# A minibinder against a rhodanese domain-containing protein

The target was a rhodanese domain-containing protein from Bacillales, and the sequence used may represent only one of its domains.

Target sequence: MHADHKLDAKGLACPMPIVRTKKSMANLQEGEVLEITTTDKGSLADMKAWCRSTGNEYLSGSEEGNVQVHYIKRVEKKQYVPKTELKSISNEELEAIIAEKPAVILDVREPEEYAGGHIPGAHSVPLAQVENYIAALPEEETVYVLCKSGKRSQAACDNIRSNGRENLIRVTPGMSEWNGPIATSLAATAGVR

The binding site was a largely helical surface with adjoining loops, where a nonpolar patch lay among charged side chains. The binder had 63 residues and three helices.

Starting design: QSEEEMLRLMRQYLRARRSFVKYLAVDDDDISDAEIKRIERMFREMFGDKYAEVEERYYAFQQ

In silico complex, binder last:
Amino acid sequence: MHADHKLDAKGLACPMPIVRTKKSMANLQEGEVLEITTTDKGSLADMKAWCRSTGNEYLSGSEEGNVQVHYIKRVEKKQYVPKTELKSISNEELEAIIAEKPAVILDVREPEEYAGGHIPGAHSVPLAQVENYIAALPEEETVYVLCKSGKRSQAACDNIRSNGRENLIRVTPGMSEWNGPIATSLAATAGVR
Amino acid sequence: QSEEEMLRLMRQYLRARRSFVKYLAVDDDDISDAEIKRIERMFREMFGDKYAEVEERYYAFQQ
Repeated sequence: MHADHKLDAKGLACPMPIVRTKKSMANLQEGEVLEITTTDKGSLADMKAWCRSTGNEYLSGSEEGNVQVHYIKRVEKKQYVPKTELKSISNEELEAIIAEKPAVILDVREPEEYAGGHIPGAHSVPLAQVENYIAALPEEETVYVLCKSGKRSQAACDNIRSNGRENLIRVTPGMSEWNGPIATSLAATAGVR
Repeated sequence: QSEEEMLRLMRQYLRARRSFVKYLAVDDDDISDAEIKRIERMFREMFGDKYAEVEERYYAFQQ
């Protein structure tokens, strides 16, 4: 298969093939094809999942011996999702809402980011865990989703909606510009078991 | 004891792999060399000397 660029990621263990692919893809123009060679058997699944999440097109993957060869096309991410309206509110709007009543707030940042300061009452639900967490909630439950700067919350919401779950509100810009009350890991009832 | 620890490590391996793929899909800014080194170190330290065994067992289980 034709490729415009090549990346040799042989000998790299998880997660480095994806890290190198991400860096290479950032330098490609829309429509260009990257060939990646790997020796990590999990890369077939990882590359497909990464493409699904980023909107890049996984053209093909093959394995011969211990070597996998992947072909990924740089694609404008908007073609991945028809633009059904995802509701969003500002940080200030969320602060006003939670001042009146409890709300289900998911902080999809990593646990260390959460521990260092989070909205009081927010649940620490890193992006990888969000599907399992949301599946346990009633579908009519409105869920507010935020992260540091909006990118992870968008990805979380897109993923949840692709599985048919609605009643999501993205909070922007997120913790990078949050001026309301802050709790820390000392109030570590977040994720209480 | 050894079987329970290996099963726990395999579950950690699965979670870590899924987590890093999703994390790397969200941050589209260039990743610094320092961040790359932290990620590499964290993943290898998660399993210590058992990394190769955990990885091999995981792929055998997928068959």

The target's nonpolar patch included Cys14, Pro15, Met16, Ile18, Val19 and Trp50, with acidic Asp40 and Asp46 and basic Arg20, Lys22 and Lys23 nearby. All structures and outcomes described here were predicted by computation and assessed at the interface, not measured.

## Leu24 to Ile

The first design changed Leu24 to Ile in helix 1. The leucine rested against target Ile18, Val19 and Lys22, and its backbone hydrogen-bonded to Lys22 and Trp50. The mutation was predicted to weaken binding and was dropped. No reliable binding arrangement emerged. Isoleucine branches closer to the backbone than leucine, which may have spoiled the fit.

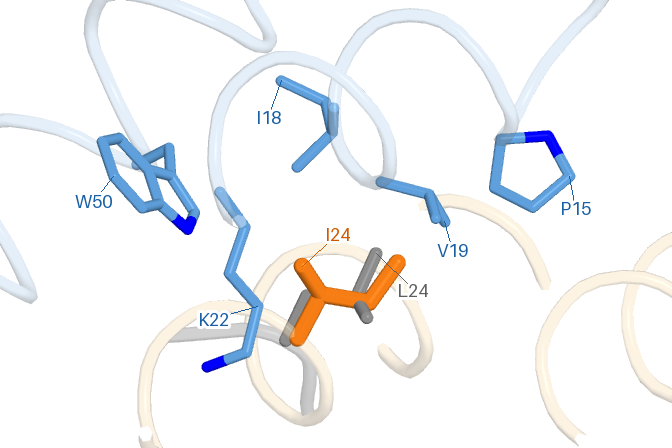
Leu24 to Ile, overlaid on the earlier pose near target Ile18, Val19, Lys22 and Trp50, with the old side chain gray, the new one orange and target residues blue. Here and below, any dashes link polar atoms that lie close in one sampled model; only those that persist from model to model count as bonds in the text.

## Gln12 to Lys

Gln12, a helix 1 residue without lasting target contact, became Lys. Predicted binding was essentially unchanged, so the starting design stayed in place. The lysine found no steady partner either. As the binder shifted, its Asp33 gained a salt bridge to target Lys23, while Ile31 lost its backbone hydrogen bond to that lysine and Ile39 left target Pro15.

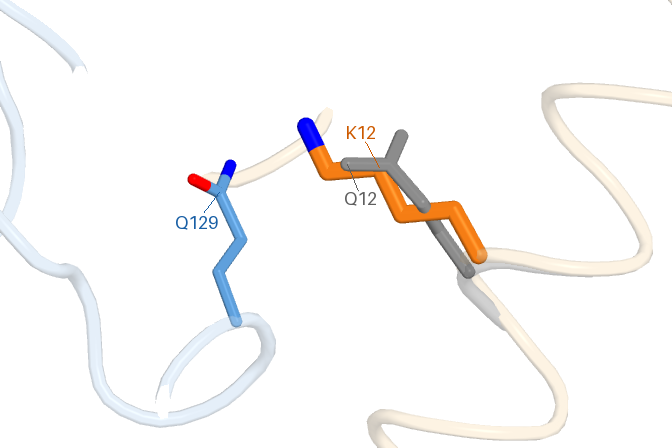
Gln12 to Lys near target Gln129, with the old binder overlaid on the new pose.

## Ile36 to Glu

In helix 2, Ile36 lay against target Met16 and Val19. Changing it to Glu gave a better predicted binder, which became the best design so far. Glutamate preserved that packing and added a salt bridge to target Lys23. In the adjusted pose, binder Asp33 also paired with Lys23, and binder Ile31 reached Val19. Glutamate probably suited this boundary because its methylene groups could cover nonpolar surface while its carboxylate met the basic rim.

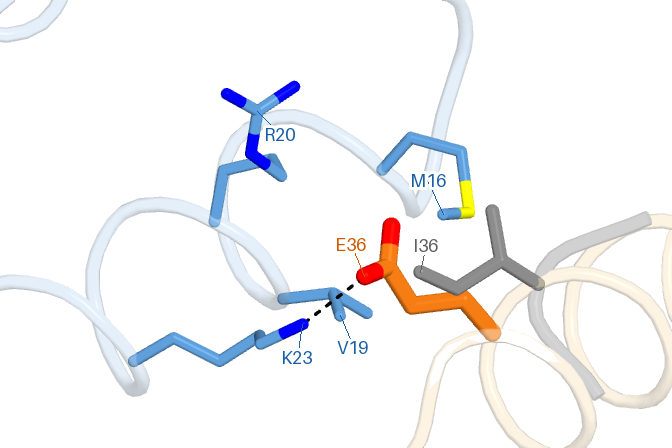
Ile36 to Glu with target Met16, Val19, Arg20 and Lys23.

## Tyr23 to Leu, Ala25 to Ile and Phe43 to Tyr

This design combined Tyr23 to Leu and Ala25 to Ile in helix 1 with Phe43 to Tyr in helix 2. Tyr23 had touched target Arg152, Ala25 had touched Ser53, and Phe43 had covered Cys14 and Pro15. Together the mutations were predicted to impair binding severely, and none was kept. The binder could not be placed with confidence. Crowding at position 25 or a hydroxyl against nonpolar surface might have contributed, but the effects could not be separated.

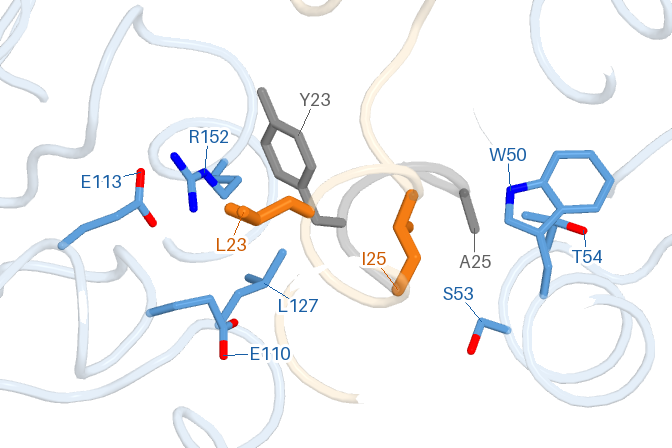
Ala25 to Ile and Tyr23 to Leu, with target residues including Trp50, Ser53, Leu127 and Arg152.

## Glu36 to Leu

Binder Glu36, which contacted target Met16 and Val19 and paired with Lys23, was changed to Leu. The result was a far poorer predicted binder with no dependable pose, and glutamate stayed. Losing the salt bridge probably mattered. However, uncharged isoleucine had supported a pose here, so leucine's shape may also have been unsuitable.

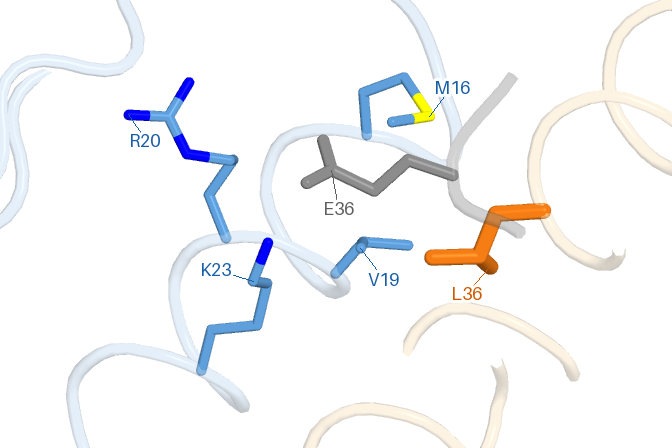
Glu36 to Leu, overlaid on the earlier pose beside target Met16, Val19, Arg20 and Lys23.

## Gln12 to Lys alongside Glu36

Gln12, still without a steady target partner, was again changed to Lys, now in the binder carrying Glu36. This time the mutation was predicted to strengthen binding greatly, and it was carried forward.

Lys12 made no lasting contact, but the pose moved. Binder Asp27 formed a salt bridge with target Lys22, and binder Tyr59 left target Lys41 to lie against Ala13 and hydrogen-bond to the Cys14 backbone. The benefit appeared indirect and dependent on Glu36, though the contacts did not reveal how it arose.

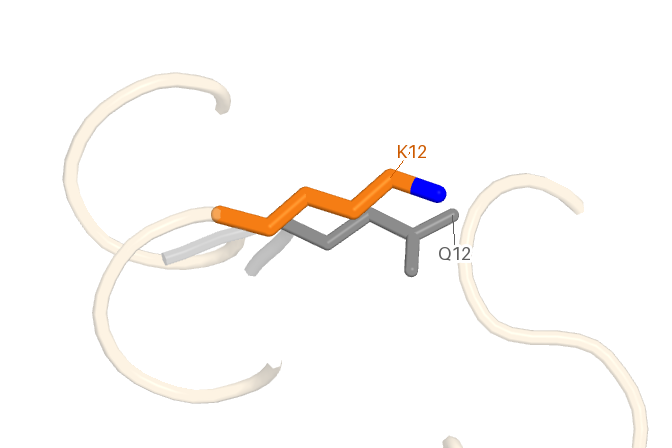
Gln12 to Lys, with no target residue close enough to be drawn.

## Arg15 to Asn, Glu40 to Tyr and Glu45 to Tyr

Arg15 to Asn in helix 1 accompanied Glu40 to Tyr and Glu45 to Tyr in helix 2. Of the original residues, only Glu40 consistently touched the target, at Met16. The combination was predicted to weaken binding greatly and was discarded.

Tyr40 stayed against Met16 and Tyr45 reached target Ala96. The binder shifted, however, losing the links from Asp27 to target Lys22, Tyr59 to the Cys14 backbone, and Gln62 to Lys41. These losses may have outweighed the new packing, but no single mutation could be blamed.

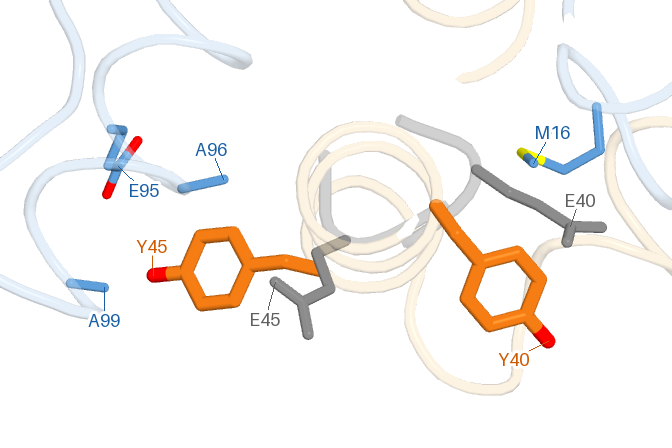
Glu45 to Tyr and Glu40 to Tyr near target Met16, Glu95, Ala96 and Ala99, with the old binder overlaid on the new pose.

## Leu24 to Ile alongside Lys12 and Glu36

Leu24 to Ile was repeated in the best design so far, where leucine sat on target Ile18 and Val19 and its backbone bonded to Lys22 and Trp50. The design was a much poorer predicted binder, and Leu24 remained. Again no convincing pose was found, suggesting that this position depended on shape as well as hydrophobicity.

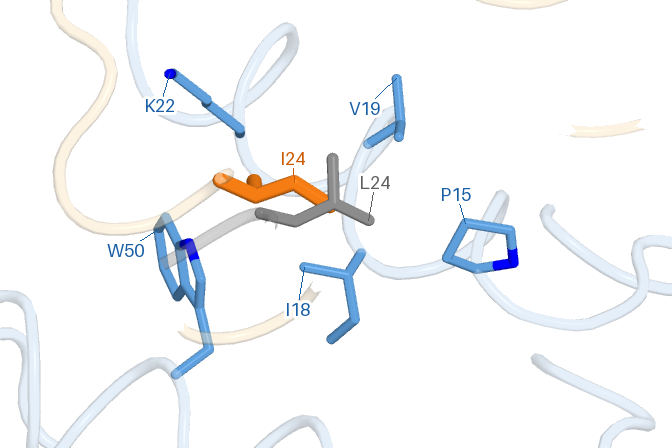
Leu24 to Ile with target Pro15, Ile18, Val19, Lys22 and Trp50.

## Tyr58 to Trp

Tyr58 in helix 3, which only grazed target Asp40 and Gly42, became Trp. This was predicted to impair binding and was not retained. Tryptophan made no persistent contact, and the shifted binder lost the salt bridge from Asp27 to target Lys22. The larger ring may have fitted less easily beside the target loop.

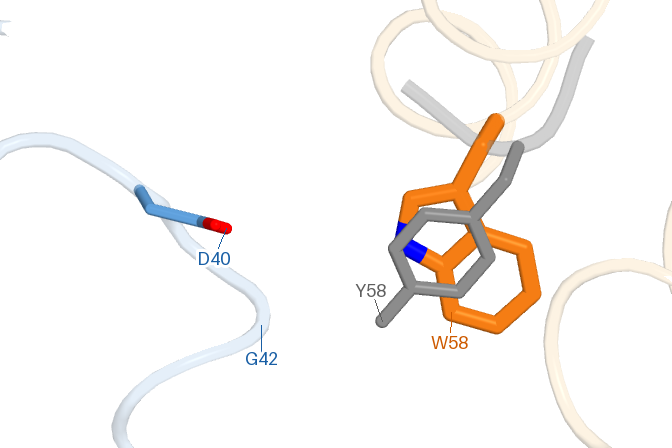
Tyr58 to Trp with target Asp40 and Gly42.

## Tyr23 to Trp

The next mutation was Tyr23 to Trp, at a helix 1 position that now leaned on target Leu127. Predicted binding weakened sharply, so tyrosine was kept. Tryptophan held no steady contact, and binder Tyr59 lost its interactions with target Ala13 and Cys14. Both designs that replaced Tyr23 fared badly, hinting that tyrosine fitted particularly well, although only this one tested the position alone.

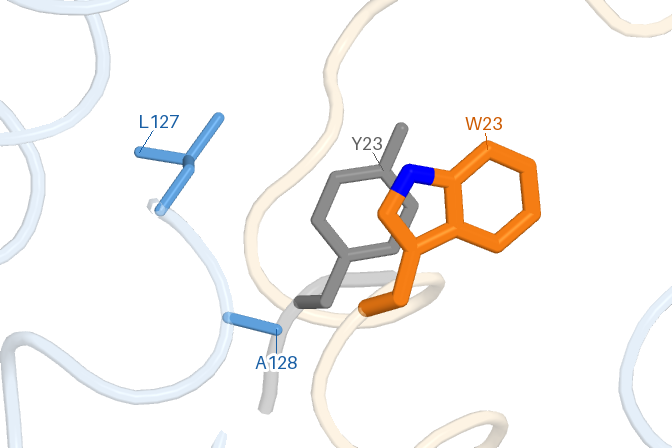
Tyr23 to Trp with target Leu127 and Ala128.

## Lys22 to Ser, Asp30 to Met and Tyr58 to Arg

The binder's own Lys22, in helix 1 and by now without steady contact, became Ser. Loop residue Asp30, which touched target Ala26, became Met, and Tyr58, at the edge of target Asp40 and Gly42, became Arg. This design was a far poorer predicted binder and was set aside. Its placement was too uncertain for contacts to explain the result or single out a mutation.

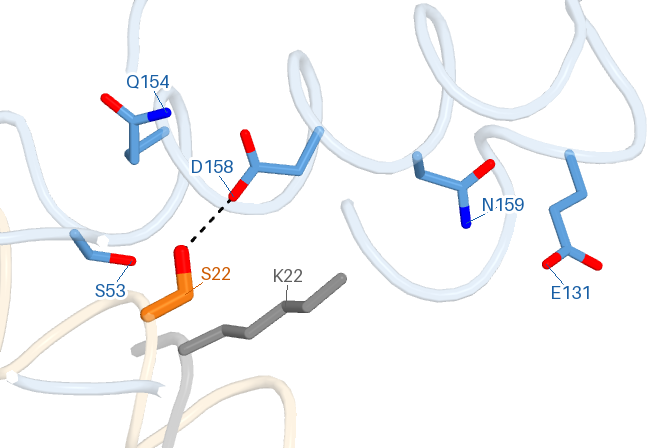
Binder Lys22 to Ser with target Ser53, Glu131, Gln154, Asp158 and Asn159.

## Phe43 to Val

Phe43 to Val replaced the helix 2 ring that covered target Cys14 and Pro15. It was predicted to impair binding greatly, and phenylalanine stayed. Valine touched Pro15 but no longer Cys14, probably because it was too short. The binder moved, forming salt bridges from Arg18 to target Glu131 and from Glu35 to target Lys151. These apparently did not make up for the lost packing, or for binder Asp27 parting from target Lys22 and Tyr59 from Ala13 and Cys14.

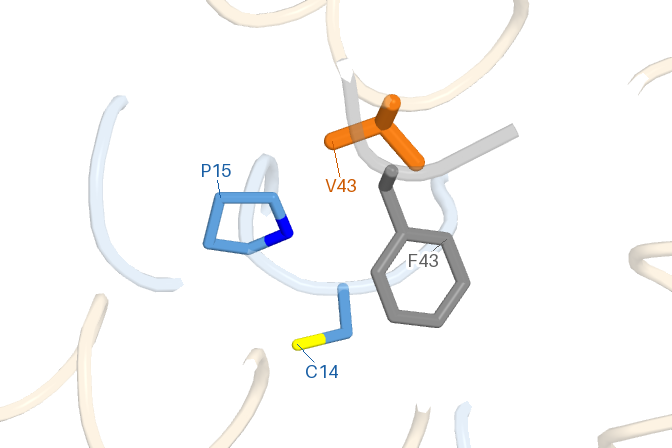
Phe43 to Val with target Cys14 and Pro15.

## Phe20 to Ile

Phe20 in helix 1 rested on target Pro15 and was mutated to Ile. The design was a poorer predicted binder and was dropped. Isoleucine still touched Pro15, but the pose changed. Binder Asp27 lost its hold on target Lys22, which bonded to the Val26 backbone instead, and binder Asp28 paired with target Arg152. Aromatic faces associate favorably with proline rings, which may explain the preference for phenylalanine.

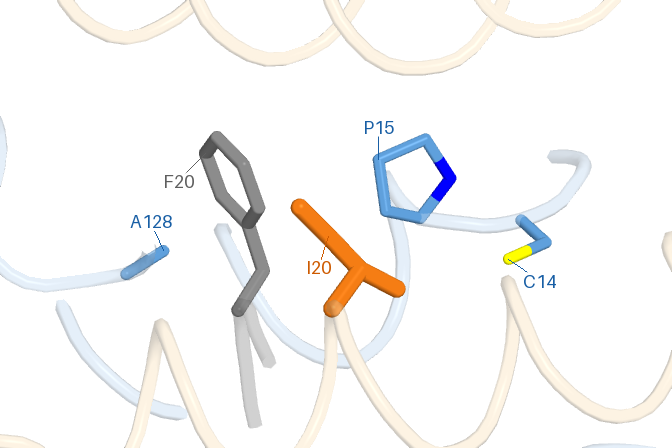
Phe20 to Ile with target Cys14, Pro15 and Ala128.

## Leu7 to Arg, Asp27 to Met and Tyr59 to Gln

This design joined Leu7 to Arg in helix 1, Asp27 to Met in the loop and Tyr59 to Gln in helix 3. Leu7 had no regular target partner, while Asp27 held target Lys22 through both backbone and side chain. Tyr59 lay against target Ala13 and Asp40, hydrogen-bonding to Asp40 and the Cys14 backbone. The combination was predicted to improve binding, and all three mutations were kept.

Arg7 made no steady contact. Met27 preserved the backbone bond to Lys22, and binder Asp29 took over the salt bridge. Gln59 hydrogen-bonded to target Asp40 and the Lys41 backbone, while binder Tyr58 settled on Gly42. These replacements may have offset the approach of binder Glu55 to the similarly charged Asp40, but the gain could be credited only to the set.

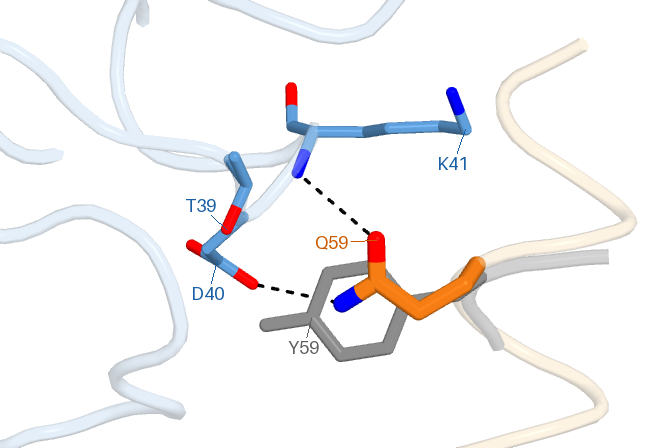
Tyr59 to Gln near target Thr39, Asp40 and Lys41, with the old binder overlaid on the new pose.

## Arg17 to Tyr

Arg17 in helix 1, which lay against target Cys14 and formed salt bridges with Asp40 and Asp46, became Tyr. The mutation was predicted to weaken binding severely and was not kept. No trustworthy pose remained, probably because a neutral ring could not replace a positive charge between the aspartates.

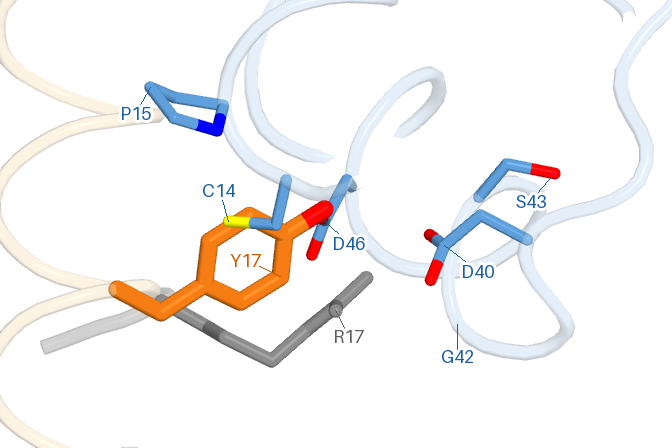
Arg17 to Tyr, overlaid on the earlier pose near target Cys14, Pro15, Asp40 and Asp46.

## The resulting design

The best design overall carried Leu7 to Arg, Gln12 to Lys, Asp27 to Met, Ile36 to Glu and Tyr59 to Gln. It was a far better predicted binder than the starting design, with a confidently modelled interface.

Final sequence: QSEEEMRRLMRKYLRARRSFVKYLAVMDDDISDAEEKRIERMFREMFGDKYAEVEERYQAFQQ

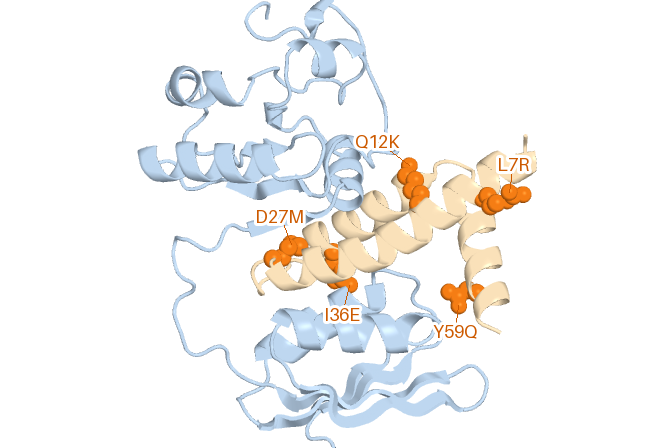
The final complex, with the target pale blue, the binder pale orange and side chains that differ from the start as orange spheres.

## What the target wanted from a binder

The predictions favored a closely fitted nonpolar center: aromatic Phe20 and Phe43 against target Pro15, with Phe43 also covering Cys14, and Leu24 on target Ile18 and Val19. Binder Val21, never varied, extended this surface to target Ala49 and Trp50.

Around that center they favored complementary charges. Binder Arg17 met target Asp40 and Asp46, while Glu36, joined by Asp29 and Asp33, faced the target's basic rim of Arg20, Lys22 and Lys23. Position 59 accommodated tyrosine or glutamine as a hydrogen-bond partner for target Asp40, and Lys12 helped without direct contact once Glu36 was present.

The predictions disfavored the β-branched replacements tried at binder positions 20, 24 and 43, tryptophan at 23 or 58, and uncharged substitutes for Arg17 or Glu36.